The target was leucine-rich repeat-containing protein 40-like isoform X2, from Pectinidae.

Target sequence: MAAEAALVAQRLQEAQENNKIELNMSDNKLSEFPEEMSEMTDIQTLDISKNQFTCLPDVVYQYSKLHRLKLDHNHISDIDVERLIQMSSLQEVDLRGNPLSPEAKCRLQESSIKVLLDRPEEGDS

Starting nanobody, numbered sequentially along the chain: QVQLVESGGGLVQAGGSLRLSCAASGSIFSRSLSGWYRQAPGKQRELVAAIFSDGAPAYADSVKGRFTLSRDNAKNTVYLQMNSLKPEDTAVYYCNVLKGGSYWGQGTQVTVSS

Predicted structure:
Amino acid sequence: MAAEAALVAQRLQEAQENNKIELNMSDNKLSEFPEEMSEMTDIQTLDISKNQFTCLPDVVYQYSKLHRLKLDHNHISDIDVERLIQMSSLQEVDLRGNPLSPEAKCRLQESSIKVLLDRPEEGDS
Amino acid sequence: QVQLVESGGGLVQAGGSLRLSCAASGSIFSRSLSGWYRQAPGKQRELVAAIFSDGAPAYADSVKGRFTLSRDNAKNTVYLQMNSLKPEDTAVYYCNVLKGGSYWGQGTQVTVSS
Repeated sequence: MAAEAALVAQRLQEAQENNKIELNMSDNKLSEFPEEMSEMTDIQTLDISKNQFTCLPDVVYQYSKLHRLKLDHNHISDIDVERLIQMSSLQEVDLRGNPLSPEAKCRLQESSIKVLLDRPEEGDS
Repeated sequence: QVQLVESGGGLVQAGGSLRLSCAASGSIFSRSLSGWYRQAPGKQRELVAAIFSDGAPAYADSVKGRFTLSRDNAKNTVYLQMNSLKPEDTAVYYCNVLKGGSYWGQGTQVTVSS
């Protein structure tokens, strides 16, 4: 956690002081959530795109007010689709640029959430 | 209510060293995001160094290799060792802790003469 860690610390400090409902942690080489994010339960928009996550951190499922979740351009292959679908406030999820299984993609497309996914042909070129 | 008290600031010649301390009135530094910010006249306050709850450190690019942050949970104190000081390090240095809220000290002046 080199140069990106300082930006992460600063953004967490700023979010805490501003009672922030939007948190942008995009492009920070993150593979784990900082523990400090578990206390930010009022988040409505979370952007963790362009990081190195391999799974969706469990704390995200606890954000009961979350409307929009950007997860695009990570390495997510392991996601609890049923828990994600059951998040009652969630309206939009961007999962483009992740190695999701065809089964997970199919199940997500059957949900009422607006889910952005890669086109099948782009992944098979 | 937790109080943070900074100490260790002062006047030093370029190339010199100072050690800042931030003592808390209660047990707040364990499992916290804590560290130091600084503000020079006419500039915005900026991160200098922080240590995450898991112990991982973060440093601004401008201080990497010169400043070292440490935390002593038993003494409820965080330290900033500042070596190879430069005139551009002149600022008021503030201790900050995130733990269920954001807490700030009153600041300590560091002045580096050329």

All structures and outcomes here were computed, and none was measured in an assay.

The first mutant paired F52Y in CDR2 with G100R in CDR3 and was predicted to be severely damaging. In the starting design, the initial reference, F52 lay against target V8, A9 and P34, and the G100 backbone hydrogen-bonded to target E39. The mutant could not be placed reliably, so neither the added hydroxyl nor the bulky arginine could be singled out as the cause.

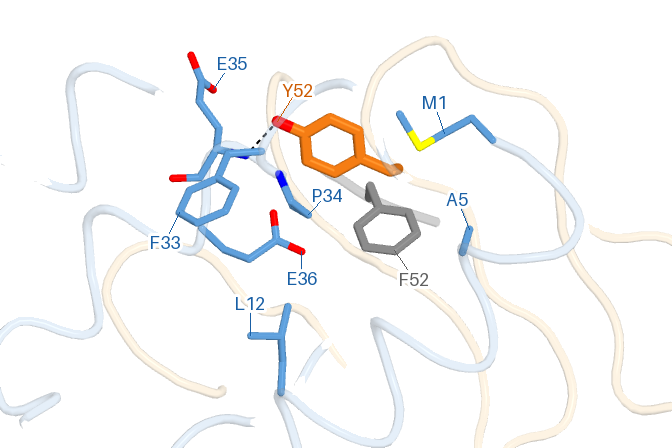
F52Y near target A5, P34 and E36, with the old side chain gray, the new one orange and target residues blue. Throughout, dashed lines are the polar contacts of just the one model drawn; the discussion ignores those that don't recur across predictions.

S102P, in CDR3, was predicted to be tolerated, and the reference stayed. Serine had touched target E17 and hydrogen-bonded to it. Proline lacked the hydroxyl for that bond but rested against both Q16 and E17 of the target, apparently an even trade.

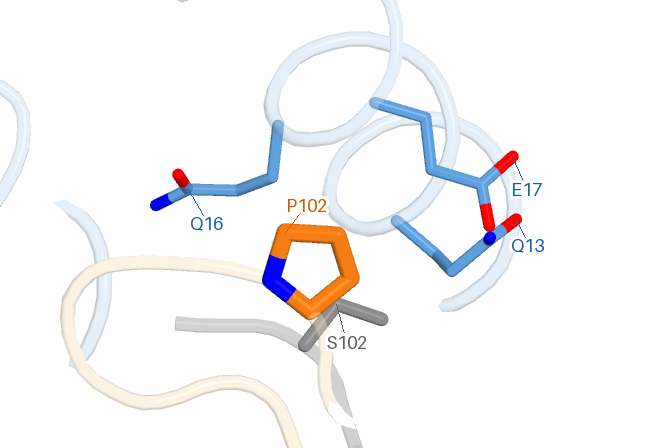
S102P beside target Q13, Q16 and E17.

With S32G, F52Y, A58S and S102D, spread over all three CDRs, the modelled interface deteriorated sharply. Binder S32 had grazed target E36, and A58 had rested on target A5 and A6. Aspartate at 102 may have been repelled by target E17, but with no dependable pose the cause remained open.

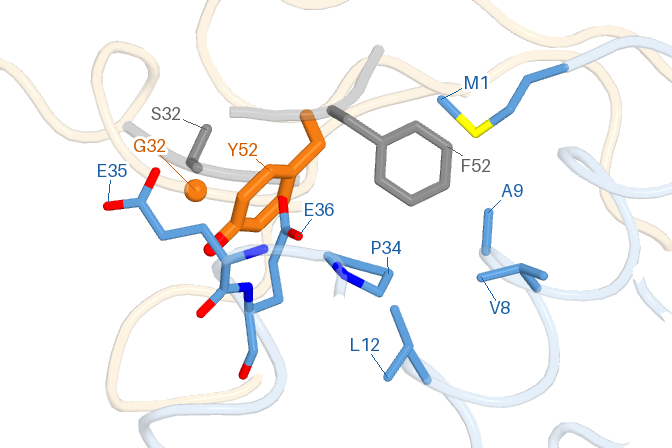
F52Y and S32G laid onto the reference pose, near target V8, A9, P34 and E36.

The CDR2 pair F52Y and A56L had a strongly negative predicted effect. Unlike the well-packed F52, binder A56 had made no lasting contact with the target. No credible complex emerged for the mutant, so there were no new contacts to explain the loss.

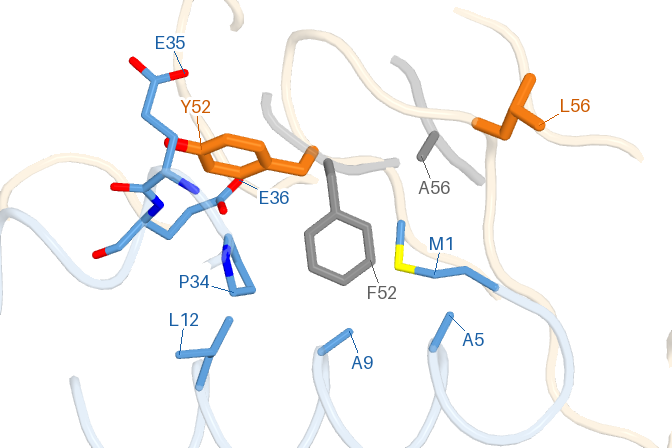
F52Y and A56L superimposed on the reference pose, near target M1, A5, A9 and P34.

A56L with the CDR3 edit K99R left the modelled interaction about as strong as before, and the pair was not kept. Position 56 still had no stable partner, and arginine, like lysine, only brushed target E39. Framework W104 stopped packing against target E17, at no evident net cost.

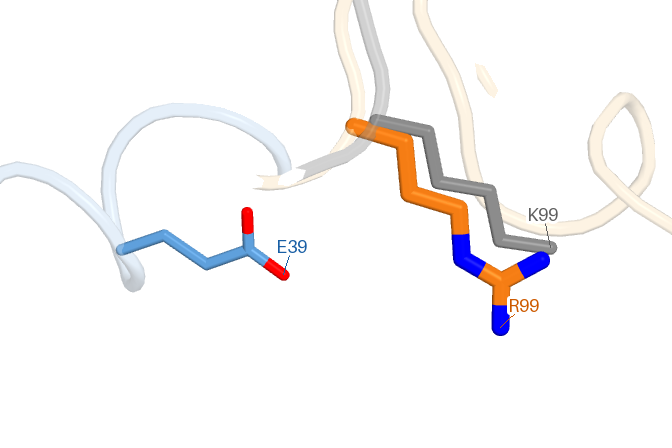
K99R beside target E39.

L33F in CDR1 and P57D in CDR2 were together predicted to be tolerated, without replacing the reference. Phenylalanine covered target A9, L12 and E36 as leucine had, and position 57 stayed at the fringe of target A5. Framework Y37 and L47 gained contacts with target A9, and framework R45 with target Q13. Those gains may have offset the loss of binder R31's salt bridge to target E35 and of some packing by binder F52 and L98.

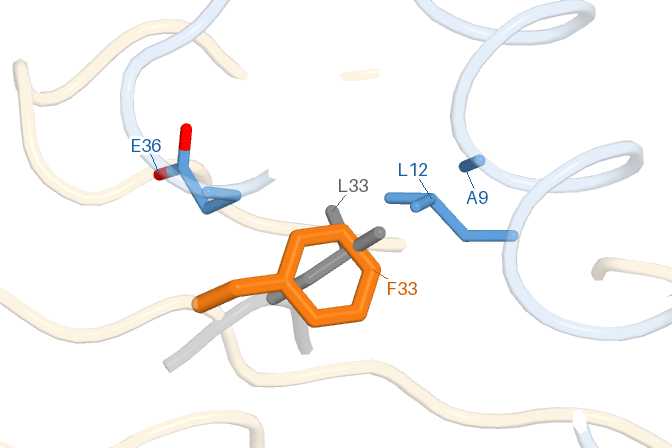
L33F among target A9, L12 and E36.

For F52W with D54S, both in CDR2, the predicted effect was neutral. The larger indole kept the phenylalanine's partners and also reached target L12 and E36, while position 54 remained out of steady contact. The broader packing brought no clear benefit, and neither edit was retained.

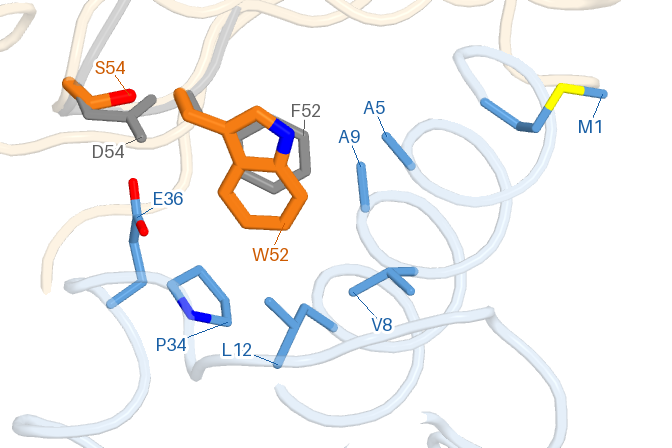
F52W and D54S with target V8, A9, L12, P34 and E36.

F52Y with P57L improved the modelled interface and became the reference. Tyrosine hydrogen-bonded to the target backbone at A5 and A9 and lay against target A5, A9, P34 and E36, giving up V8. Leucine at 57 lost the proline's faint touch on target A5. The new bonds offered a plausible reason for the gain, though removing proline may also have let the loop adjust. The contacts did not reveal why the earlier mutants carrying F52Y had fared so differently.

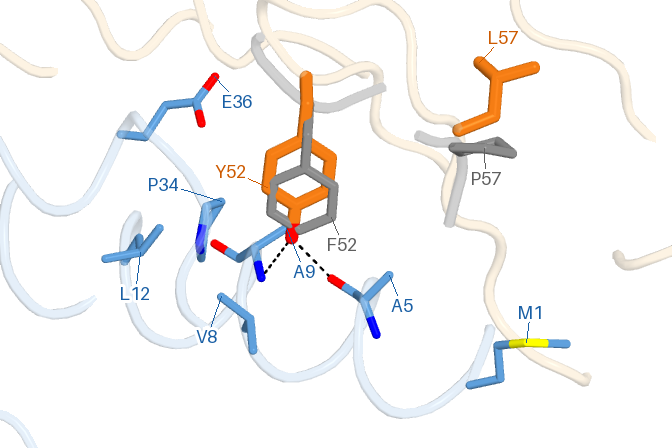
F52Y and P57L with target A5, V8, A9, P34 and E36.

G101N, in CDR3, made the modelled interaction weaker. Glycine had skimmed target Q16, and asparagine only skimmed Q16 and K20. The neighbouring binder G100 gained backbone hydrogen bonds to both, but Y52 lost its packing on target E36, and L98 its packing on target Q13. Replacing a flexible glycine may have shifted the fit.

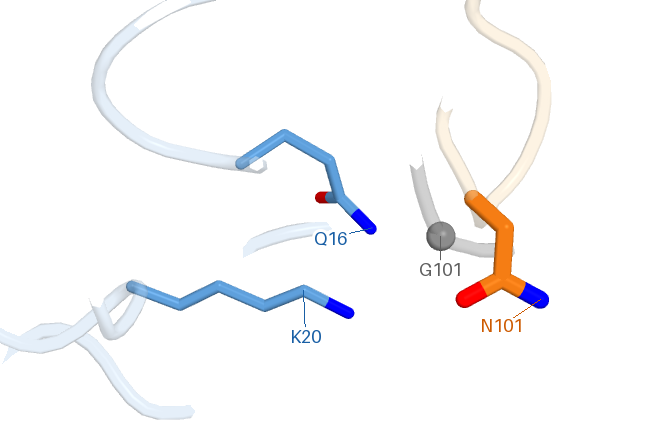
G101N near target Q16 and K20.

Y52H was predicted to be damaging. Histidine kept the bond to the target's A5 backbone and added one to target E36, but lost the bond to A9 and the packing on P34. Elsewhere, the hydrogen bonds from binder G100 to target E39 and from binder W104 to target E17 disappeared. The smaller, more polar ring seemed to fill this site less well than tyrosine.

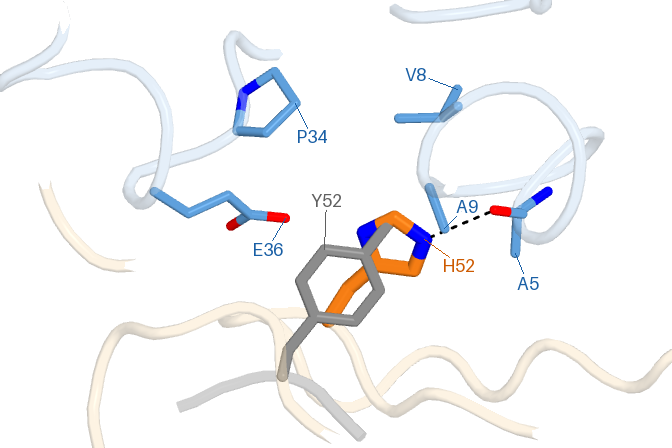
Y52H among target A5, V8, A9, P34 and E36.

S102P, now on the reference carrying Y52 and L57, was predicted to be advantageous and was carried forward. Proline again exchanged the hydrogen bond to target E17 for packing across Q16 and E17. This time binder L33 gained a backbone hydrogen bond to target E36, and L98 settled against the same glutamate, although G100 lost its bond to target E39. Proline's rigidity may have helped seat the binder, but the earlier neutral result showed that its value depended on the surrounding sequence.

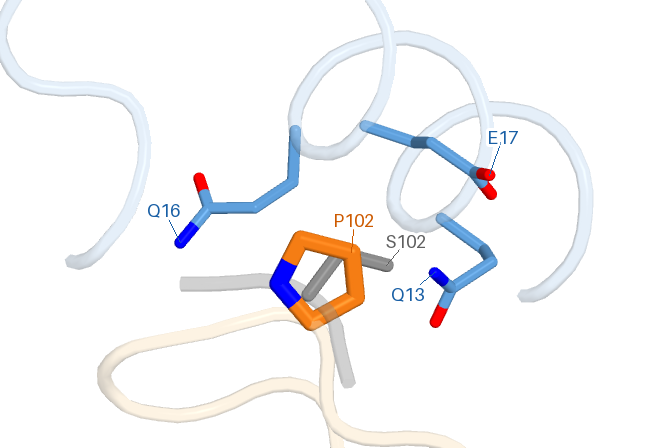
S102P with target Q13, Q16 and E17.

R31K, A56L, A58G and K99R together had a positive predicted effect, and all four entered the reference. Where lysine had simply leaned on target E39, R99 added a salt bridge and a backbone hydrogen bond, and binder S32 also bonded to that glutamate. L56 reached target A2 and A5, small nonpolar partners that alanine had not engaged. G58 retained only a light touch on target A5 and A6. K31 grazed target E39, replacing an arginine that by then had no stable contact. R99 and L56 looked the likeliest contributors, but neither was isolated, and that pair had been neutral in the starting design.

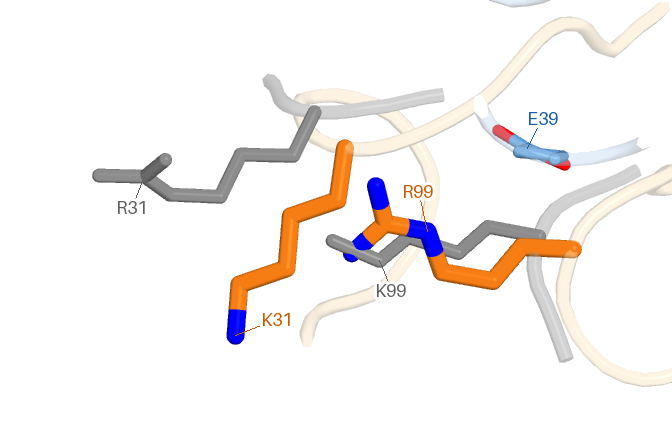
K99R and R31K beside target E39.

The mutant with A50L, S53T, Y59T and P102V was predicted to be highly damaging. Binder S53 had hydrogen-bonded to target E36, P102 had rested on target Q16, and A50 and Y59 in CDR2 had lightly touched target A9 and A6, respectively. Crowding at 50 or disturbed bonding at 53 was conceivable, but the mutant's placement was too uncertain to tell.

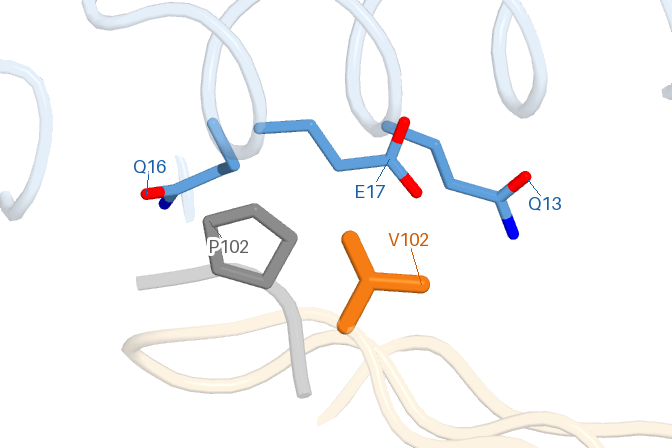
P102V near target Q13, Q16 and E17.

With Y52N, Y59I, R99N and P102Q, the modelled interaction became much weaker, and no trustworthy pose remained. Asparagine could supply neither the aromatic surface that Y52 had laid against the target nor the charge that R99 had offered target E39. Either loss could have mattered, though the four edits were not separated.

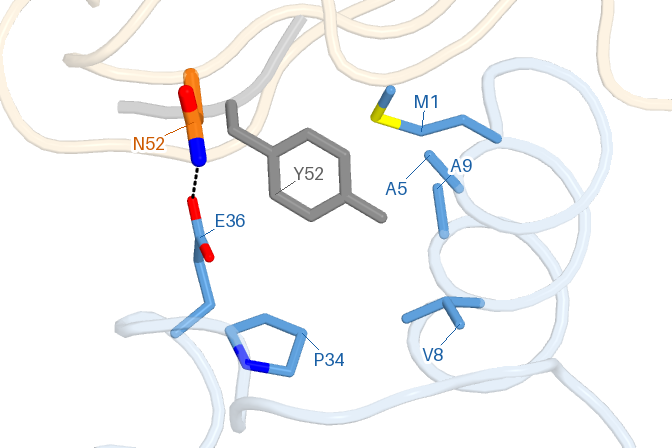
Y52N among target M1, A5, A9, P34 and E36.

Y52R with Y59V made the modelled interface deteriorate greatly. Arginine formed a salt bridge with target E36 and bonded to the target backbone at A3, but tyrosine's bonds to A5 and A9 were gone. Binder L33 lost its packing on target L12 and its backbone bond to E36, and V59 had no steady partner. The new charge pair apparently could not make up for the disrupted fit.

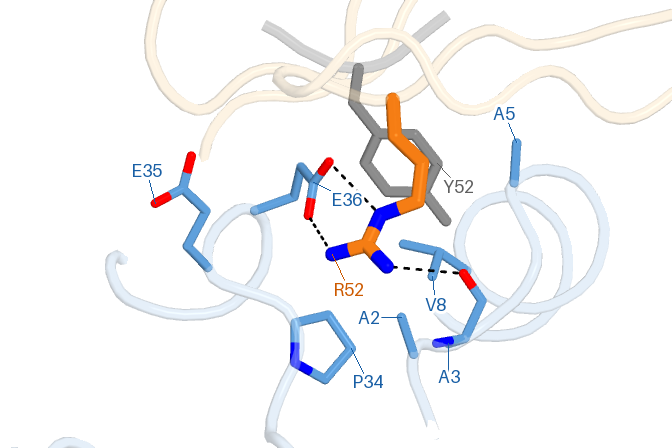
Y52R with target A3, A5, V8, P34 and E36.

The predicted effect of D54S with G100R was negative. Position 54 had no stable contact before or after, and arginine lost the glycine's slight contact with target Q16 and K20. The cost seemed indirect: framework R45 lost a salt bridge to target E17, and binder S32 and L98 lost hydrogen bonds to target E39 and Q16, respectively.

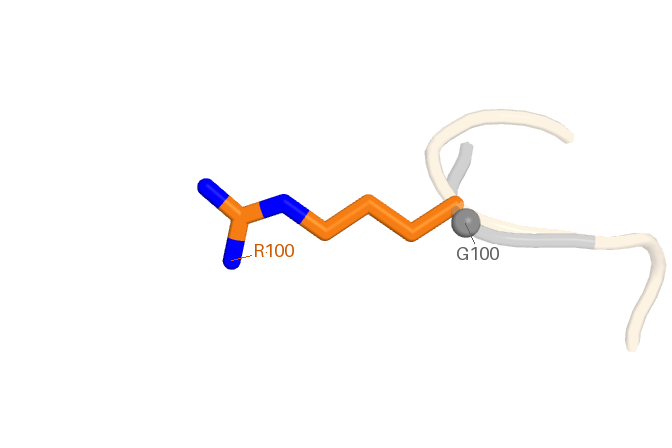
G100R, with no target residue near enough to be drawn.

G100R alone was predicted to be tolerated, though it was not adopted. Arginine merely brushed target K20, and binder W104 lost its hydrogen bond to target E17. The preceding setback therefore seemed to involve D54S, perhaps only in that combination, since D54S had been tolerated alongside F52W.

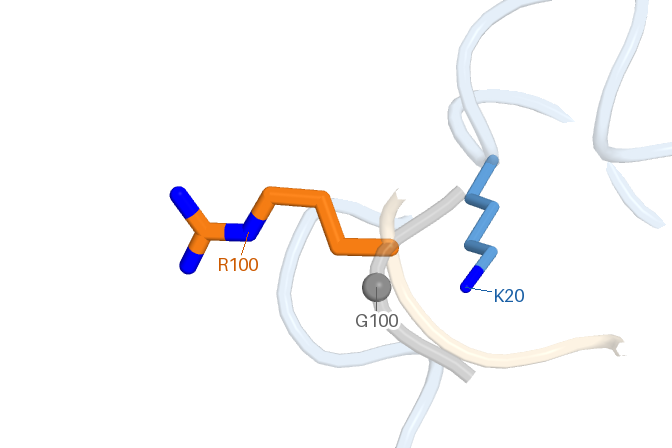
G100R near target K20.

L33H with Y52W had a large negative predicted effect and gave no reliable complex. Binder L33 had sat against target A9, L12 and E36, a partly nonpolar patch that histidine may have suited poorly. Tryptophan had been tolerated in an earlier mutant, but here it displaced a tyrosine bonded to the target backbone, so either edit could have contributed.

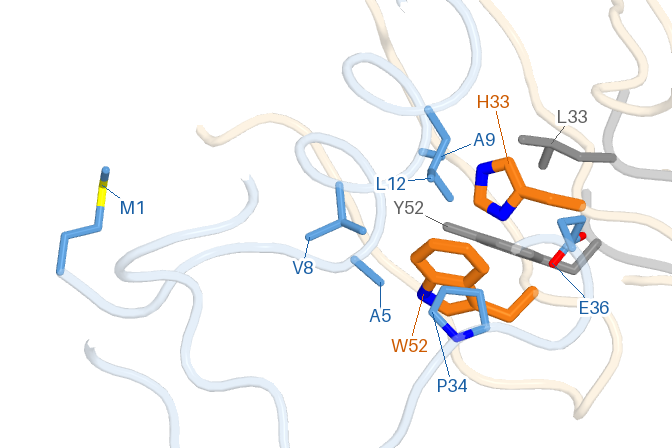
Y52W and L33H near target A5, A9, L12, P34 and E36.

L33K with S53R weakened the modelled interaction drastically, leaving the binder without a convincing pose. Although target E35 and E36 offered negative charge nearby, lysine replaced a leucine packed against target A9 and L12, and arginine replaced a compact serine bonded to E36. The long, charged side chains probably fitted poorly, though their separate effects were unknown.

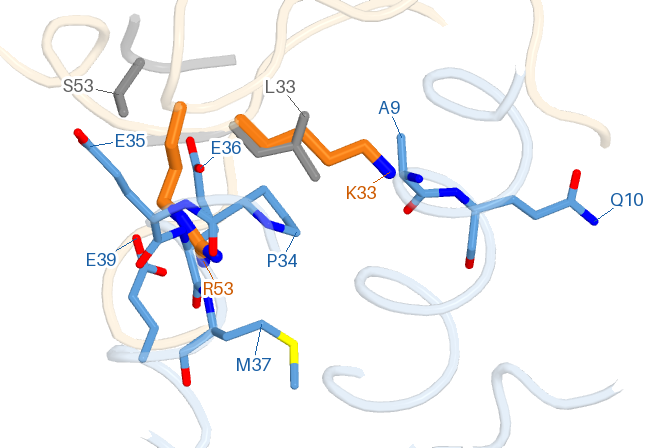
L33K and S53R laid onto the reference pose, near target A9, E35, E36 and E39.

The best design overall carried R31K, F52Y, A56L, P57L, A58G, K99R and S102P. Its interface was confidently modelled and predicted to be far better than that of the starting design.

Final sequence: QVQLVESGGGLVQAGGSLRLSCAASGSIFSKSLSGWYRQAPGKQRELVAAIYSDGLLGYADSVKGRFTLSRDNAKNTVYLQMNSLKPEDTAVYYCNVLRGGPYWGQGTQVTVSS

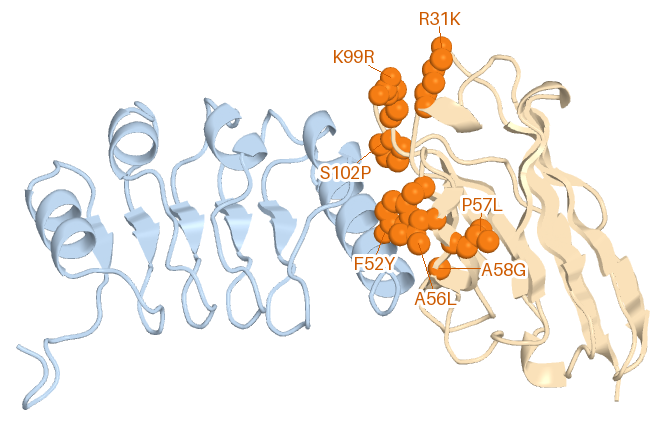
The whole final complex, with the target pale blue, the binder pale orange and side chains that differ from the start as orange spheres.

The predictions favoured a binder that covered the target's N-terminal helix with nonpolar side chains and met its glutamates with well-placed polar groups. Tyrosine at binder position 52 combined ring packing with hydrogen bonds to the target backbone at A5 and A9. Position 33 suited a hydrophobic residue, leucine or phenylalanine, against target A9 and L12, and L56 extended the cover to target A2 and A5. On the acidic side, a small hydroxyl at 53 served target E36, while R99 and S32 held target E39. Binder L98 and P102 lay against target Q16, and framework Y37, R45, L47 and W104 completed the interface along target A6, Q13 and E17.

The predictions disfavoured histidine at 52 and asparagine at 101, as well as combinations that put asparagine or arginine at 52, polar or charged residues at 33, or larger residues at 53. Positive charge near the target's glutamates was not enough by itself. Even the retained edits depended on context, as F52Y, S102P and the A56L and K99R pair each accompanied a predicted gain in one setting and none in another.